# Fitting a minibinder to a YgiT-type zinc finger protein

An arginine projects from a helix of the target, a YgiT-type zinc finger domain-containing protein, offering a charged tip for pairing and a long stem for packing. Beside it lies a strand with two neighbouring tyrosines. A 94-residue minibinder meets this site mainly through its second helix and first strand.

Target sequence: MRCVICGSPDIEHKEVEEEIKVGNDIVIVPAKVKVCMNCGERYYDRETMKMLEEVEDKIEKKQLKFELMGKVLKVAGGDVKIKA

Starting binder sequence: SEKLNKAAVNDMLALLKEFIKTAKTMKDLKEAIEKALKIVAKKNKNIDEVLQIIRENSIAVVLYFPDPRTGGFIGYIFDIWLEGGKYYVKGLKN

Predicted structure:
């Protein structure tokens, strides 16, 4: 198998963190995918696609519990000057 | 053989063109792709592997067939992208 983006034969099956956007939230889903080690392109087989779709459905139905990993913070305007 | 592989590629392209007409979201697109794959894979048992590359507004689907000449694989790529609120598909040989 060769990468269809860059032609590299260096493709490895690796666990990655998939990011699913849900409104203003990001849900992290561990998934095992093939990764081109030269260009970073991720390849999803049918089994992995099915698993991710089932996770998305459970998120929509509020059937999953989440662990908070961090906070999203916005810089306050009054005390911070952003210089060009 | 090559003739059976070409028939599967042509069927996949035709089914994608039809099934993506009503797609409005990436979720709809993923469902349309799987629907087409179920039909093509049932008719053609020579497909070795199906892989997808997923981007924000596009998916590439790759059908891999064994290549007995090299002992490797031949991939056929179907690029599906969003443009002007509609999904389009183009078939490419790898």
């Amino acid at each position: 198998m060769r990468c269809v983006i860059c032609g590299s034969p260096d493709i490895e099956h690796k666990e990655v963190e998939e990011e699913i956007k849900v409104g203003n939230d990001i849900v992290i889903v561990p998934a095992k995918v093939k990764v081109c080690m030269n260009c970073g392109e991720r390849y999803y087989d049918r089994e992995t696609m099915k698993m991710l779709e089932e996770v998305e459905d459970k998120i929509e139905k509020k059937q999953l519990k989440f662990e908070l990993m961090g906070k999203v913070l916005k810089v306050a305007g009054g005390d911070v000057k952003i210089k060009a | 053989s090559e003739k059976l592989n070409k028939a599967a590629v042509n069927d996949m392209l035709a089914l994608l063109k039809e099934f993506i007409k009503t797609a409005k979201t990436m979720k709809d697109l993923k469902e349309a792709i799987e629907k087409a794959l179920k039909i093509v894979a049932k008719k053609n048992k020579n497909i070795d592997e199906v892989l997808q590359i997923i981007r924000e507004n596009s998916i590439a689907v790759v059908l891999y067939f064994p290549d007995p000449r090299t002992g490797g694989f031949i991939g056929y790529i179907f690029d599906i992208w969003l443009e002007g609120g509609k999904y389009y598909v183009k078939g490419l040989k790898n």

All structures and binding changes here are computed predictions, not measurements. Each candidate is made from the parent sequence, the best design so far, and compared with it. Edits are always in the binder.

## 1. Y64W

Problem: Binder Y64, on strand 2, rests against target M1 and hydrogen-bonds to the backbone of target R2. Evaluate the effect of Y64W on predicted affinity.

Solution: No discernible effect is predicted, and the parent sequence stays. W64 keeps the M1 contact without the hydrogen bond, so either that bond matters little or the larger ring compensates.

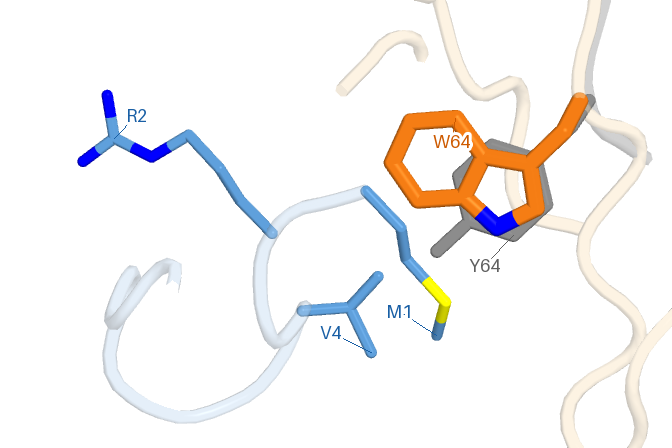
Y64W, with the old side chain in gray, the new one in orange, and target M1, R2 and V4 in blue. These views use one predicted model apiece and draw its polar contacts as dashes; the description keeps to bonds found in a majority of the models.

## 2. A41L

Problem: Binder A41, on helix 2, only grazes target R46. Predict the outcome of A41L on complex formation.

Solution: Complex formation is predicted to be favoured, and A41L is carried forward. L41 lies against R46, probably because leucine can reach a part of the arginine that alanine leaves uncovered.

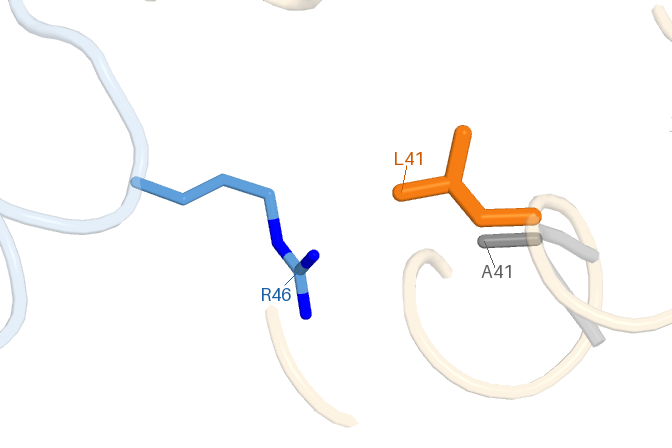
A41L beside target R46.

## 3. L51W and I53W

Problem: On strand 1, binder L51 contacts target M1, K34, Y43 and D45, while binder I53 contacts target I5, E41 and Y43. Relative to the parent sequence, is the L51W/I53W candidate predicted to bind more tightly or more loosely?

Solution: Far more loosely, by prediction, so both edits are dropped. The binder cannot be placed reliably on the target. Two bulky rings may overcrowd the strand's contact face, though neither can be blamed individually.

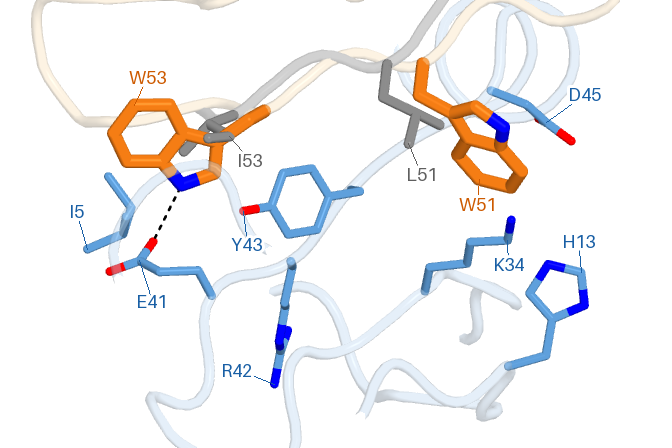
L51W and I53W with target residues including I5, K34, E41, Y43 and D45.

## 4. I54V

Problem: Binder I54, on strand 1, leans on target Y44 and M49. Does I54V help or hurt predicted binding?

Solution: It is predicted to help, and I54V joins the parent sequence. V54 keeps M49 and gives up Y44. Losing a contact does not explain a gain, but a shorter side chain may let the strand settle more comfortably.

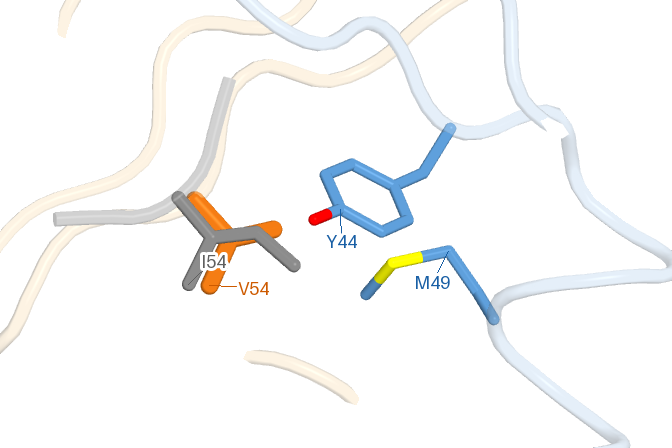
I54V with target Y44 and M49.

## 5. K38F and E49A

Problem: Binder K38, on helix 2, brushes target R46, and binder E49, on strand 1, forms a salt bridge with target K34. Which better describes the K38F/E49A candidate: a stronger predicted binder than the parent sequence, or a weaker one?

Solution: A much weaker one, as modelled, and it is discarded. No dependable bound arrangement emerges. Alanine cannot pair with K34, which is a plausible cost, but the new phenylalanine could also contribute.

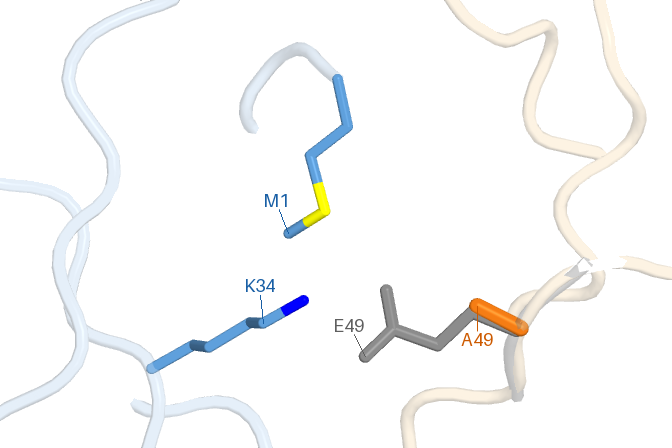
E49A, laid onto the parent sequence's pose, with target M1 and K34.

## 6. K30R and E49P

Problem: Binder K30, on helix 2, lies against target M49 and E53 and forms a salt bridge with the latter. Binder E49 pairs with target K34. Does the K30R/E49P candidate represent an improvement in predicted binding?

Solution: No, a regression is predicted, and neither edit is kept. R30 adds a salt bridge to target E56, and binder N94 now meets target V4, but P49 loses K34 and only skims target M1. The lost charge pair, or proline's poor fit in a strand, may outweigh the additions.

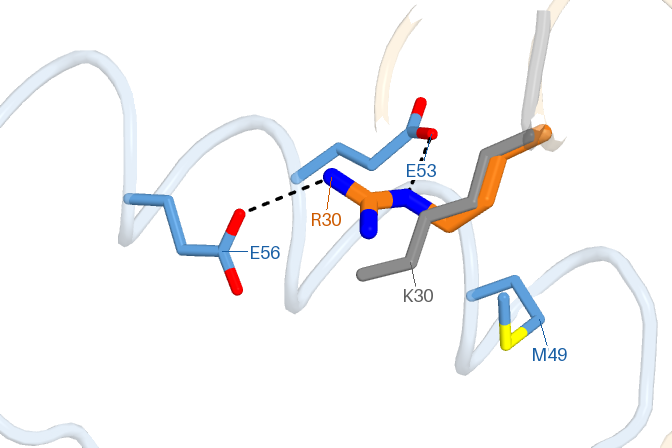
K30R with target M49, E53 and E56.

## 7. Q52R

Problem: Binder Q52, on strand 1, shares a backbone-to-backbone hydrogen bond with target Y44 and touches target M49. Evaluate the effect of Q52R on predicted affinity.

Solution: Predicted affinity decreases sharply, so Q52 stays. R52 keeps those contacts and also reaches target D45 and R46, but the binder shifts. Binder L37 and L41 leave R46, and binder K27 loses its salt bridge to target D57. A long, positive side chain beside R46 probably disturbs the seating of helix 2.

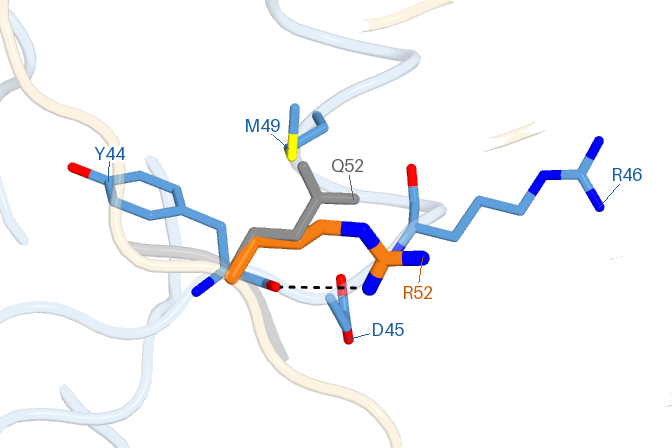
Q52R with target Y44, D45, R46 and M49.

## 8. V50A and I53N

Problem: On strand 1, binder V50 makes only glancing contact with target Y44, D45 and R46, while binder I53 sits against target I5, E41 and Y43. Predict the outcome of V50A with I53N on complex formation.

Solution: Complex formation is predicted to be disfavoured, and the parent sequence stands. A50 remains marginal. N53 keeps Y43 and hydrogen-bonds to target E41 and the target R42 backbone, but loses I5; binder V54 gains contact with Y44. The polar bonds may not repay the lost hydrophobic packing, although alanine could also weaken the strand.

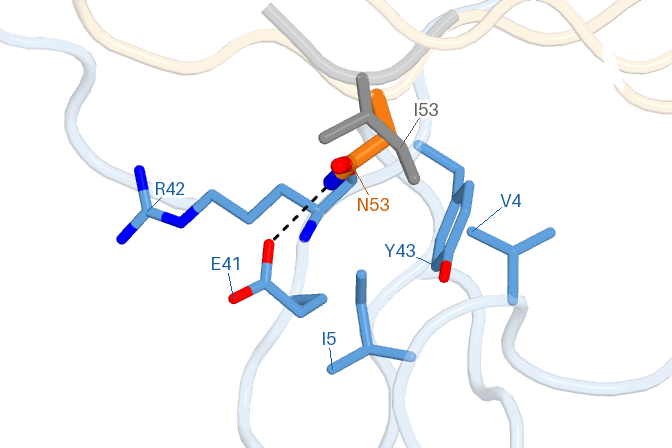
I53N with target V4, I5, E41, R42 and Y43.

## 9. G75A

Problem: Binder G75, on strand 3, has no lasting contact with the target. Relative to the parent sequence, is the G75A candidate expected to be a tighter or a looser binder?

Solution: Tighter, by prediction, and G75A is retained. A75 lightly touches target V4, and binder E49 now also rests on target M1. These additions are modest, so some benefit may come from replacing a flexible glycine and steadying the sheet.

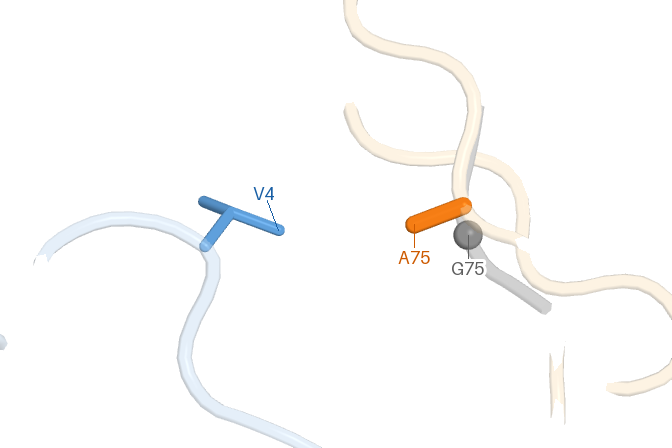
G75A near target V4.

## 10. K27Y and L51F

Problem: Binder K27, on helix 2, forms a salt bridge with target D57, and binder L51 nestles among target M1, K34, Y43 and D45. Does combining K27Y and L51F help or hurt predicted binding?

Solution: It is predicted to hurt greatly, and both edits are set aside. Y27 lies along target E53, E56 and D57 without a salt bridge. F51 keeps leucine's neighbours, while binder E49 loses M1. Removing a positive charge from an acidic patch and fitting a ring into leucine's space are both possible causes.

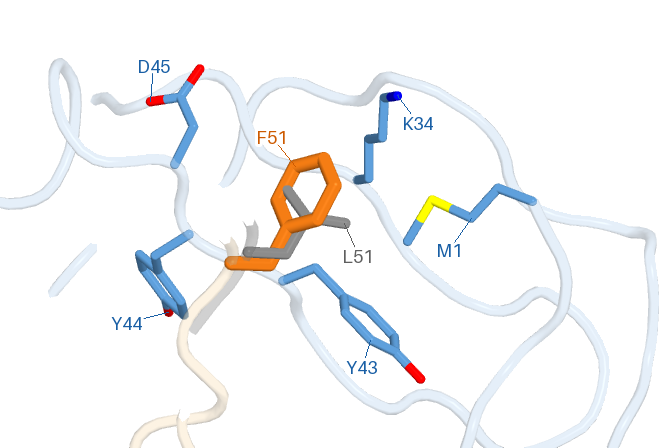
L51F with target M1, K34, Y43, Y44 and D45.

## 11. I77V and L92H

Problem: Binder I77, on strand 3, touches target V4, while binder L92, on strand 4, makes no consistent target contact. Which better describes the I77V/L92H candidate: a stronger predicted binder than the parent sequence, or a weaker one?

Solution: A stronger one, as modelled, and both edits are carried forward. V77 still touches V4, and H92 finds no regular partner on the target. The contacts do not explain the gain, and neither edit can take sole credit.

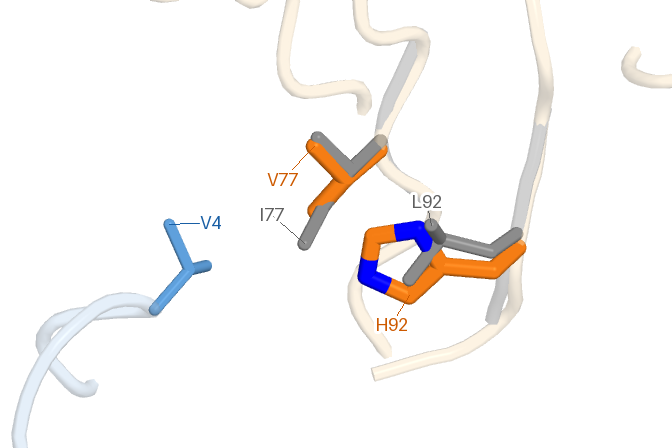
I77V and L92H with target V4.

## 12. K38E and N57D

Problem: Binder K38 just reaches target R46, and binder N57, in a loop, has no persistent target contact. Does the K38E/N57D candidate represent an improvement in predicted binding?

Solution: No; predicted binding is neither better nor worse, so the parent sequence is unchanged. Despite its opposite charge, E38 still only grazes R46, and the binder's new D57 does not engage the target. Both positions seem peripheral.

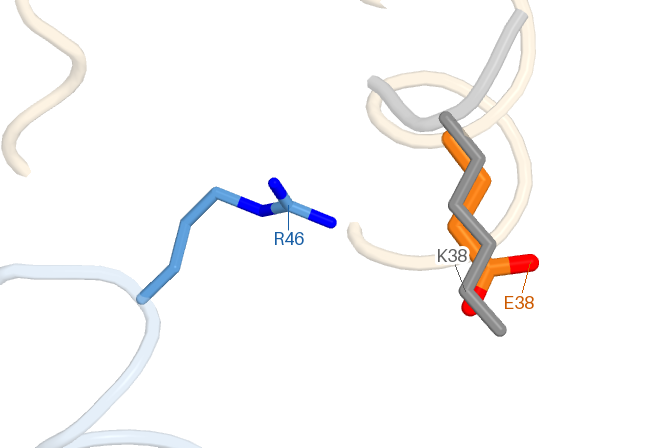
K38E beside target R46.

## 13. L51I

Problem: In the current parent sequence, binder L51 fits against target K34, Y43 and D45. Evaluate the effect of L51I on predicted affinity.

Solution: Predicted affinity decreases steeply, and L51 stays. I51 holds Y43 but loses K34 and D45. Isoleucine matches leucine in size yet branches closer to the backbone, which suggests that this spot selects for shape as well as hydrophobicity.

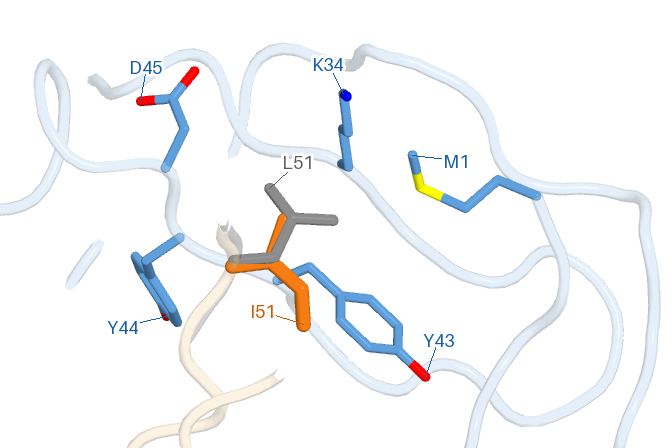
L51I with target M1, K34, Y43, Y44 and D45.

## 14. L51K and Q52S

Problem: Binder L51 contacts target K34, Y43 and D45, while binder Q52 bonds to the backbone of target Y44 and touches target M49. Predict the outcome of L51K with Q52S on complex formation.

Solution: Complex formation is predicted to be strongly disfavoured, and the candidate is dropped. Its placement is too uncertain to assign contacts. Lysine would bring a like charge near K34, and serine would offer M49 less surface, so either edit may contribute.

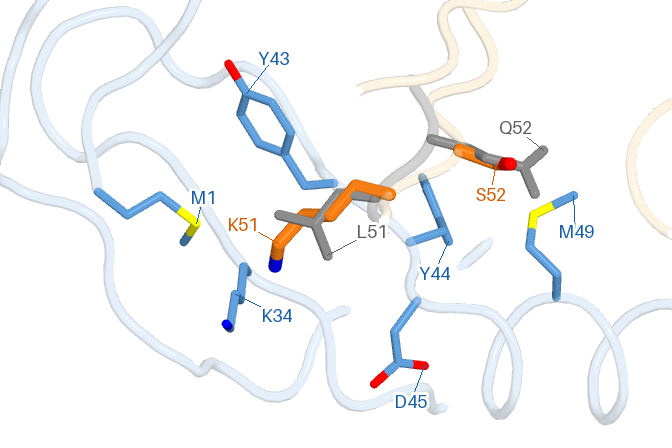
L51K and Q52S, laid onto the parent sequence's pose, with target M1, K34, Y43, Y44, D45 and M49.

## 15. K30F and V77M

Problem: Binder K30 lies across target M49 and E53, pairing with the charge of E53, and binder V77 touches target V4. Relative to the parent sequence, is the K30F/V77M candidate expected to be a tighter or a looser binder?

Solution: Looser, by prediction, and neither edit is adopted. F30 and M77 keep the same neighbours, but the salt bridge disappears. That loss is the likeliest visible cause, though the longer methionine may share responsibility.

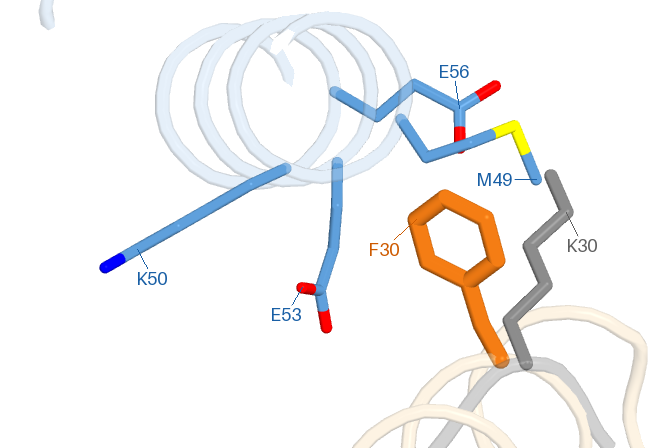
K30F with target M49, K50, E53 and E56.

## 16. N44H

Problem: Binder N44 sits in a loop without sustained target contact. Does N44H help or hurt predicted binding?

Solution: Neither, as computed, and the parent sequence stays. H44 also makes no lasting contact, so the position probably lies too far from the interface for this edit to matter.

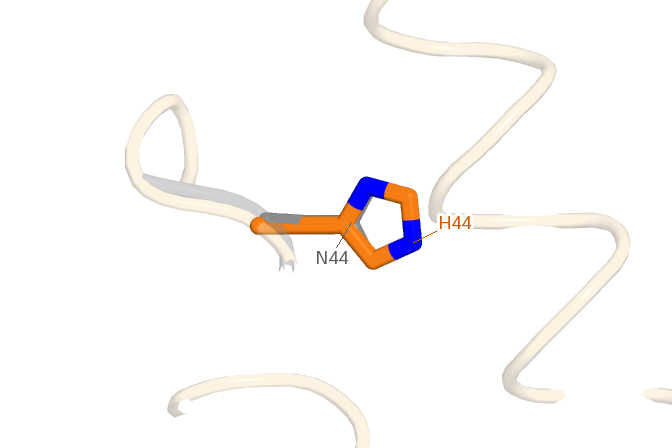
N44H, with no target residue close enough to be drawn.

## The resulting design

The best design is candidate 11, which carries A41L, I54V, G75A, I77V and L92H. It is predicted to bind far better than the starting design.

Final binder sequence: SEKLNKAAVNDMLALLKEFIKTAKTMKDLKEAIEKALKIVLKKNKNIDEVLQIVRENSIAVVLYFPDPRTGGFIAYVFDIWLEGGKYYVKGHKN

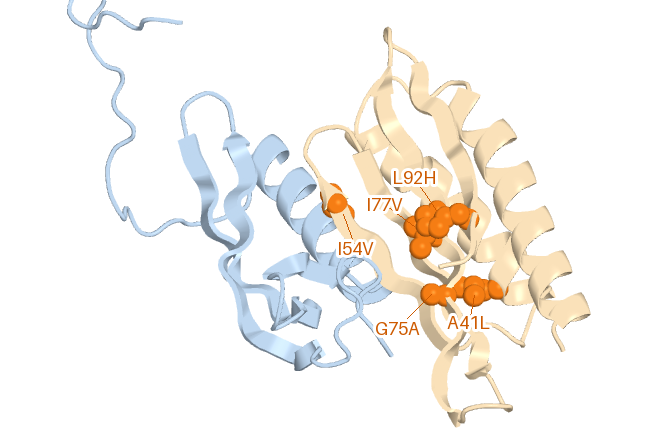
The whole final complex, with the target in pale blue, the binder in pale orange, and side chains that differ from the start as orange spheres.

## What this target wants from a binder

The predictions favour an interface centred on binder strand 1. Leucine suits position 51, against target K34, Y43 and D45, where even isoleucine fares badly. Glutamine suits position 52, whose backbone pairs with target Y44, and valine beats isoleucine at 54, beside target M49. Paired edits suggest, less firmly, keeping isoleucine at 53 and glutamate at 49.

On binder helix 2, the predictions favour leucine at 41, joining binder L37 and E34 around target R46. Positive side chains at 27 and 30 appear to suit target D57 and E53, though that evidence also comes from paired edits. Near target V4, the favoured design uses small hydrophobic residues, alanine at 75 and valine at 77.

The predictions argue against crowding binder positions 51 and 53 with aromatic rings, placing arginine at 52, and giving up the flanking salt bridges. They favour side chains that fit the space available, since added contacts can accompany weaker predicted binding when existing ones are disturbed.